# Side-chain swaps in a minibinder against a Bradyrhizobium DUF7024 protein

A site built largely from β-strands poses a mixed chemical problem: backbone groups need hydrogen-bond partners, while nonpolar and charged side chains lie close together. The target here is a DUF7024 domain-containing protein from an unclassified Bradyrhizobium, and the binder has 85 residues. All structures and binding outcomes below come from computational prediction, and none is measured.

Target sequence: MIEGWSEPEQWGTWSIARNCVLRFEVHPIPSRPVELVLACRAFISERNPQLQAACRVGNGAPQQLTFSREAFAGLRRLMLDPAAIAADGTLTISLSLSDPRSPADLGLSPDARPLGIGLERIWLDHDDHAARGG

Starting binder: MSSLEKRARISYDEENGLAIVYLSKKDVRKVFREILKKIKGKTEYENAILKGGKVIMVQVKNKKFAEEAIEIFKEVLKENGYEIE

Predicted starting complex, target first:
Amino acid sequence: MIEGWSEPEQWGTWSIARNCVLRFEVHPIPSRPVELVLACRAFISERNPQLQAACRVGNGAPQQLTFSREAFAGLRRLMLDPAAIAADGTLTISLSLSDPRSPADLGLSPDARPLGIGLERIWLDHDDHAARGG
Amino acid sequence: MSSLEKRARISYDEENGLAIVYLSKKDVRKVFREILKKIKGKTEYENAILKGGKVIMVQVKNKKFAEEAIEIFKEVLKENGYEIE
């Protein structure tokens, strides 16, 4: 179940809660650790200039994502251990956001949803051959 | 009145190598599995991802493979009664 996210739109979806859960199904399951790449953005303005997310891929240790006014959008990377993916390809990511703010609280619009991260796209990066031993 | 409750939108993210379909209905796992079955036999892809039960992304190396994946998307969507926007 997807918790703490808006309905998917053409571009992606916004987180709308401090604690959010994403569920994916991934095929094939990678045979080694890889990077999970997120094309995403944070709801950032002068009045809310930072956002941090503590991300757990499956039951793994928290990994930190940080967004600022200078770097509010782009690619972010999380380590993905294949053990975090269930046998049916299901992968769960849990996010805990530092201080999601609504546009209404900031005087920007009537939107009262506490926006945090807008997730646009996600994929796996298998291109770690530069660090390989052979 | 609209009988087009099943709608789909297809796009291609060339910068990141993603052939994408957005579906109006939930529980689209069947569509996802049918796409997987067909692309394994007909085109090359690196990964296929079902996001949030509504968005299917197929990671491809180039535009040629994206076009092949998109033709498969269209075939499967039509077979499942989707109107492609």

Each mutant is made from, and compared with, the current lead, initially the starting binder. Swap positions refer to the binder.

## 1. Position 50

Predicted affinity goes down with L to I at position 50. Either residue, in strand 3, packs against target E25 and pairs with its backbone, so the local contacts do not explain the drop. Elsewhere, binder N47 loses its hydrogen bond to the target P28 backbone.

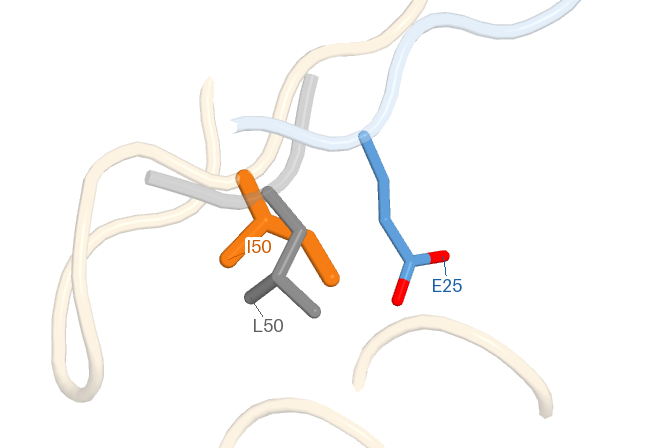
L to I at position 50 beside target E25, with the old side chain gray, the new one orange and target residues blue. Only one of the repeated predictions is pictured each time, with dashes for its possible hydrogen bonds; a bond that most other predictions lack is treated as absent in the text.

## 2. Positions 32, 33 and 48

For F to H at position 32, R to K at position 33 and A to L at position 48, the predicted effect is strongly unfavorable. In the current lead, helix residues F32 and R33 engage target E25, while A48 in strand 3 pairs with the target H27 backbone. The mutant cannot be placed reliably, leaving the cause unresolved.

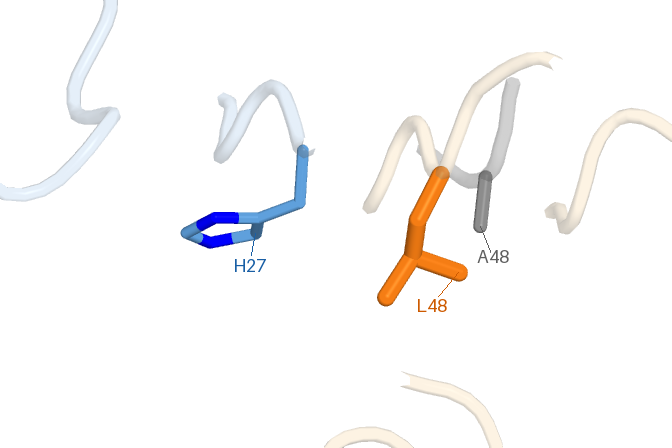
A to L at position 48, with target H27.

## 3. Position 13

D to S at position 13 is a predicted regression from the current lead. In strand 1, D13 forms a salt bridge with target R121, which the short, neutral serine only grazes. The missing charge probably matters, although binder G52 also loses its backbone bond to target R23.

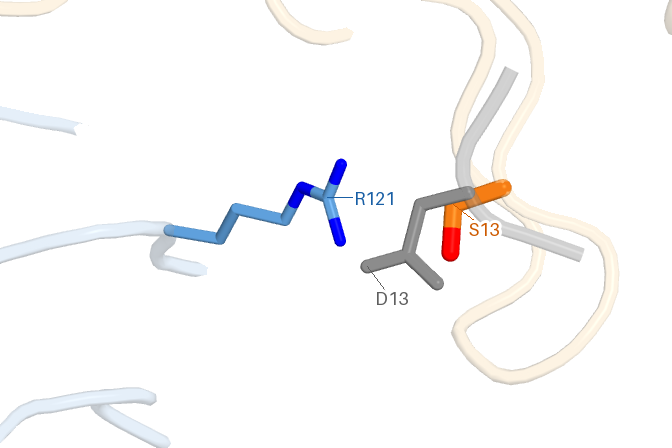
D to S at position 13, with target R121.

## 4. Positions 22 and 33

For Y to F at position 22 with R to L at position 33, modelled binding is much lower. Position 22, in strand 2, loses its faint contact with target Q10, and leucine cannot reproduce the R33 salt bridge to target E25. Binder D13 also disengages from target R121. Neither swap can be blamed alone.

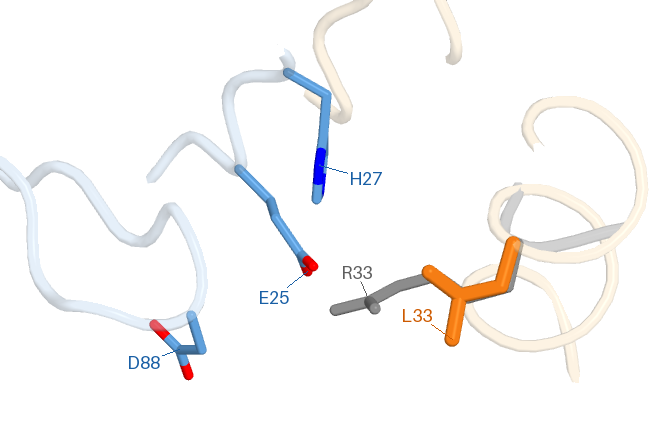
R to L at position 33, with target E25, H27 and D88.

## 5. Position 47

After N to L at position 47, the binder is expected to bind more loosely. N47, in strand 3, hydrogen-bonds to target H126 and the P28 backbone. Leucine packs against target V26 instead, and its lack of polar side-chain atoms plausibly accounts for the loss.

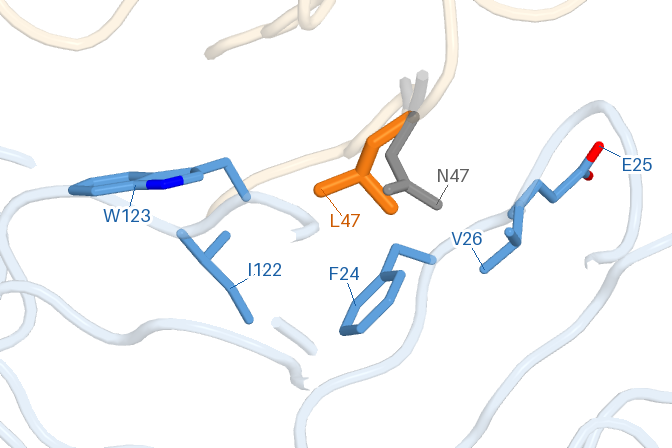
N to L at position 47, with the old binder laid onto the new pose near target F24, E25, V26, I122 and W123.

## 6. Position 51

Predicted affinity goes up with K to L at position 51. This strand 3 residue keeps its contact with target F24 but gives up L119. Removing a charge from these nonpolar surroundings probably helps, though hydrogen bonds also rearrange elsewhere. This mutant becomes the current lead.

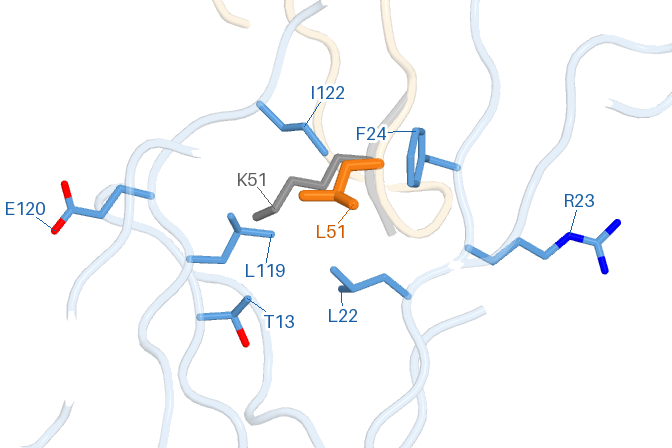
K to L at position 51, with target residues including L22, F24 and L119.

## 7. Positions 9 and 48

For R to Q at position 9 with A to Q at position 48, the computed effect on binding is unfavorable. Position 9, in strand 1, still packs against target Q10 but loses its hydrogen bond there. Q48 loses the backbone pairing with target H27, and the salt bridge from binder D13 to target R121 breaks. Either swap could be responsible.

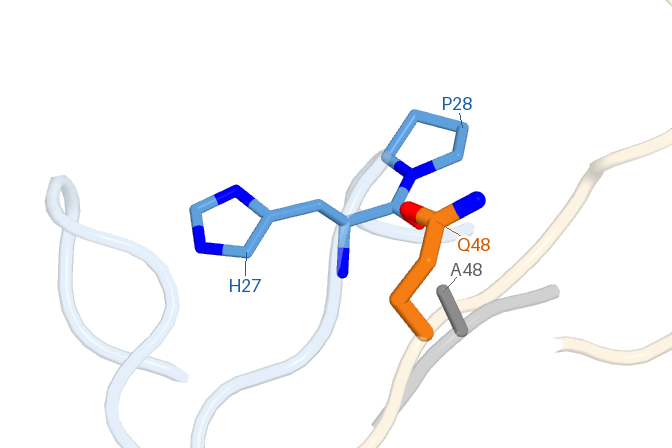
A to Q at position 48, with target H27 and P28.

## 8. Positions 16, 47 and 57

Combining N to Y at position 16, N to H at position 47 and M to F at position 57 gives a predicted improvement. In a loop, Y16 extends the asparagine's contact with target W123 to A39, L75 and R121. H47 packs against target P28, P30, L124 and H126, hydrogen-bonding to H126 and the P28 backbone rather than the L124 backbone. F57, in strand 4, retains target R121 and I122.

The rings may cover more surface, but their contributions are not separated. All three swaps enter the current lead.

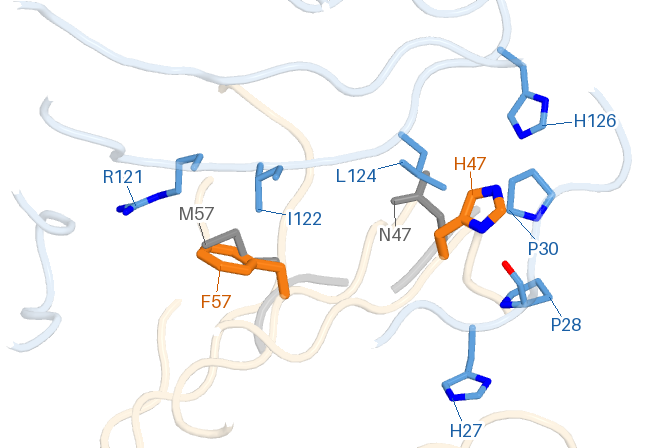
N to H at position 47 and M to F at position 57, with target residues including P28, P30, R121, I122 and H126.

## 9. Position 18

For L to F at position 18, predicted binding is much lower. L18, in strand 2, lies against target R121 and W123. Phenylalanine retains only W123, and binder I49 loses contact with that tryptophan, suggesting that the ring fits poorly.

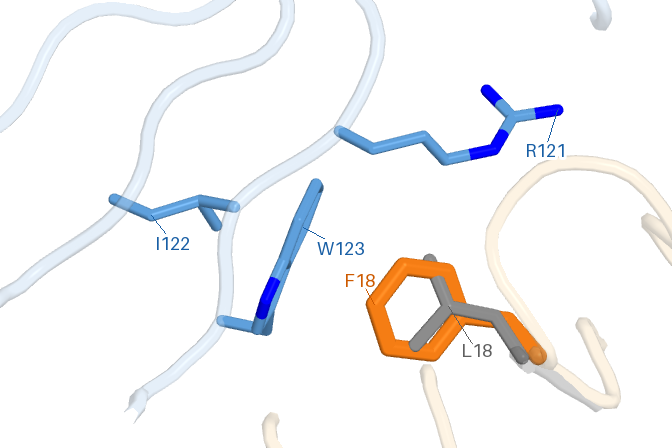
L to F at position 18, with target R121, I122 and W123.

## 10. Positions 47, 51 and 52

After H to N at position 47, L to I at position 51 and G to E at position 52, the model predicts looser binding. I51 adds contact with target I122, and loop residue E52 gains a salt bridge to target R23. N47, however, touches only target L124. Losing the histidine's broader contacts may outweigh the additions.

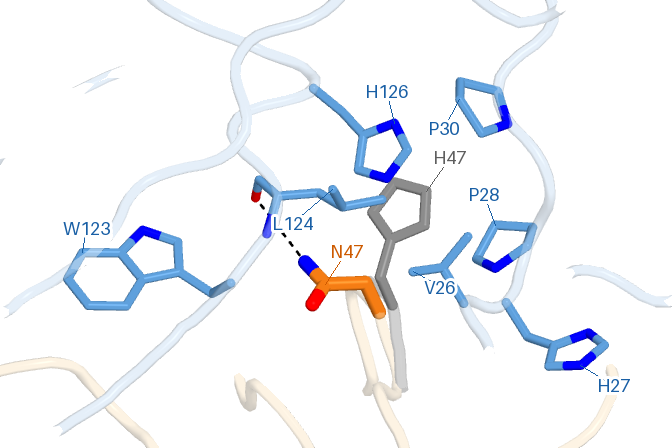
H to N at position 47, with target residues including P28, P30, L124 and H126.

## 11. Positions 47, 48 and 51

Predicted affinity falls sharply with H to N at position 47, A to P at position 48 and L to G at position 51. N47 keeps only a hydrogen bond to target H126. Proline, lacking a backbone NH, loses the pairing with target H27. Glycine bonds to the target E25 backbone but has no side chain to cover F24. Any of these losses may contribute.

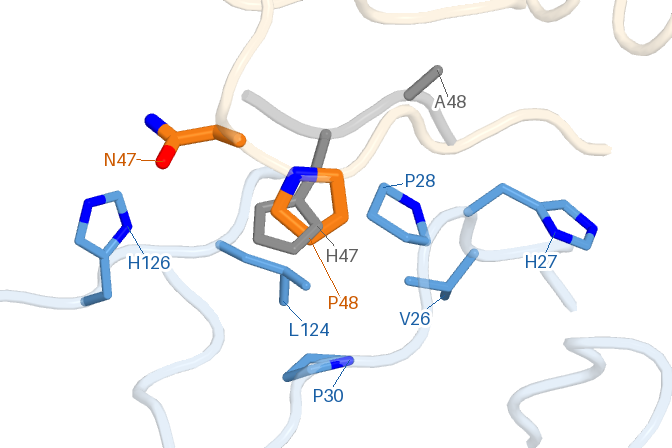
H to N at position 47 and A to P at position 48, with target residues including H27, P28, L124 and H126.

## 12. Position 18

The prediction for L to D at position 18 is strongly unfavorable. Despite its complementary charge, aspartate scarcely reaches target R121 and leaves W123. Together with mutant 9, this suggests that the position needs both leucine's shape and its nonpolar character.

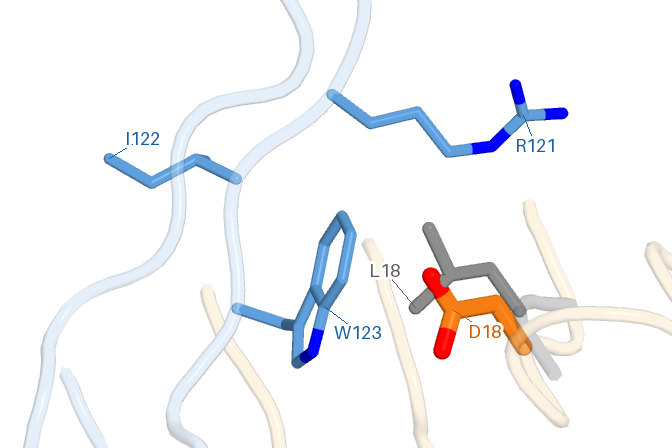
L to D at position 18, with target R121, I122 and W123.

## 13. Positions 36, 48 and 59

Together, L to I at position 36, A to E at position 48 and Q to N at position 59 give a large predicted regression. Helix residue I36 keeps target H27, while N59 in strand 4 loses packing against target L124 but keeps the bond to its backbone. E48 trades the target H27 backbone for H126, and binder H47 leaves target P28. Disturbed strand pairing is one plausible cause.

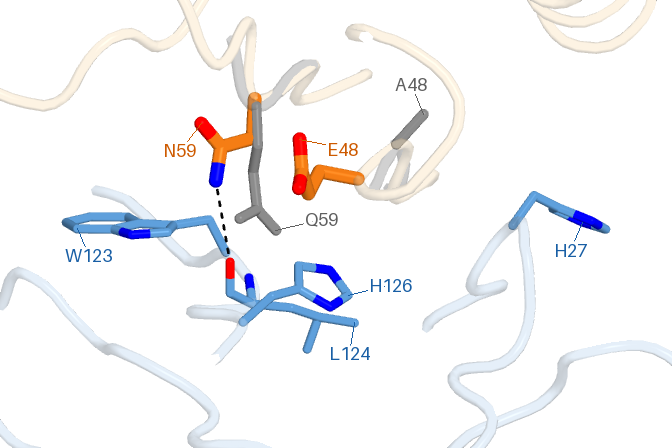
A to E at position 48 and Q to N at position 59, with the old binder laid onto the new pose near target H27, W123, L124 and H126.

## 14. Positions 32, 33 and 36

For F to P at position 32, R to K at position 33 and L to F at position 36, computed binding is roughly steady. F36 retains target H27, but P32 and K33 make no lasting target contact, and binder R29 loses its salt bridges to target E25 and D88. These helix contacts therefore appear dispensable here. The current lead is unchanged.

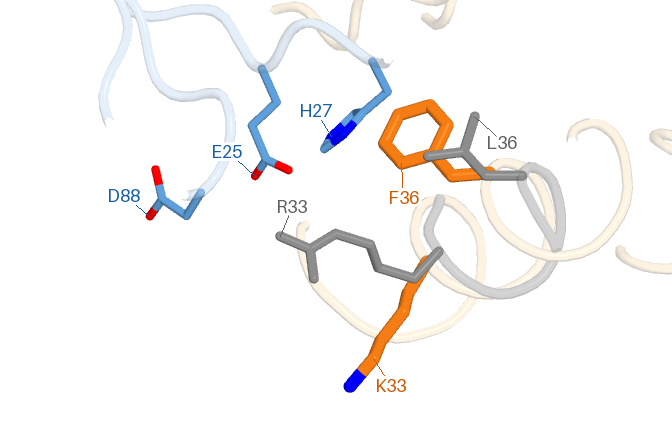
L to F at position 36 and R to K at position 33, with target E25, H27 and D88.

## 15. Positions 28 and 51

After V to A at position 28 and L to M at position 51, the binder is predicted to bind tighter. Helix position 28 has no lasting target contact in either form. Flexible, uncharged M51 reaches target L22 and L119 as well as F24, making it the likelier contributor, though it is not tested alone. Both swaps join the current lead.

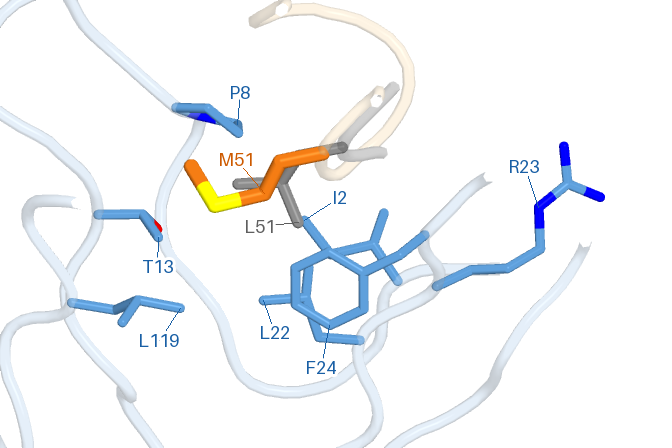
L to M at position 51, with target residues including L22, F24 and L119.

## 16. Positions 22 and 48

Predicted affinity drops steeply with Y to K at position 22 and A to P at position 48. In the current lead, Y22 packs against target E9 and Q10 and hydrogen-bonds to R121 and the Q10 backbone; lysine keeps none of this. Proline again loses the target H27 pairing, and binder L18 leaves target R121 and W123. Both swaps may disturb the fit.

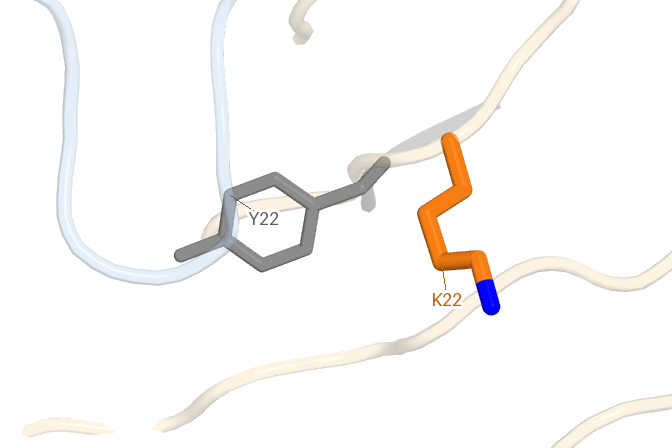
Y to K at position 22, with the old binder laid onto the new pose and no target residue close enough to be drawn.

## The resulting design

Mutant 15 is the best overall, with a confidently modelled interface and much better predicted binding than the start. It carries Y16, A28, H47, M51 and F57.

Final binder: MSSLEKRARISYDEEYGLAIVYLSKKDARKVFREILKKIKGKTEYEHAILMGGKVIFVQVKNKKFAEEAIEIFKEVLKENGYEIE

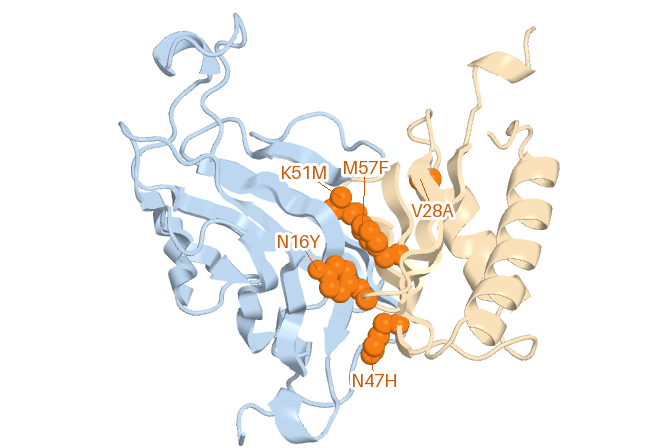
The final complex, with the target pale blue, the binder pale orange and side chains that differ from the start as orange spheres.

## What the target wants

The predictions favor a binder whose positions 48, 50 and 52 pair with the backbone of target H27, E25 and R23. Leucine is preferred to isoleucine at position 50. Alanine is the safest choice at position 48, since every mutant replacing it fares worse, although always alongside other swaps. Position 51 suits an uncharged, nonpolar side chain, with methionine covering target L22, F24 and L119. Position 47 suits hydrogen-bonding groups, with histidine also packing against target P28 and H126.

Around target R121 and W123, the models favor acidic D13 and aliphatic L18, with aromatic Y16, Y22 and F57 supported less directly. The helix salt bridges appear less important. The swaps to avoid are those that remove the charge at position 13, put phenylalanine or aspartate at 18, make 47 purely nonpolar, or interrupt the strand pairing with proline.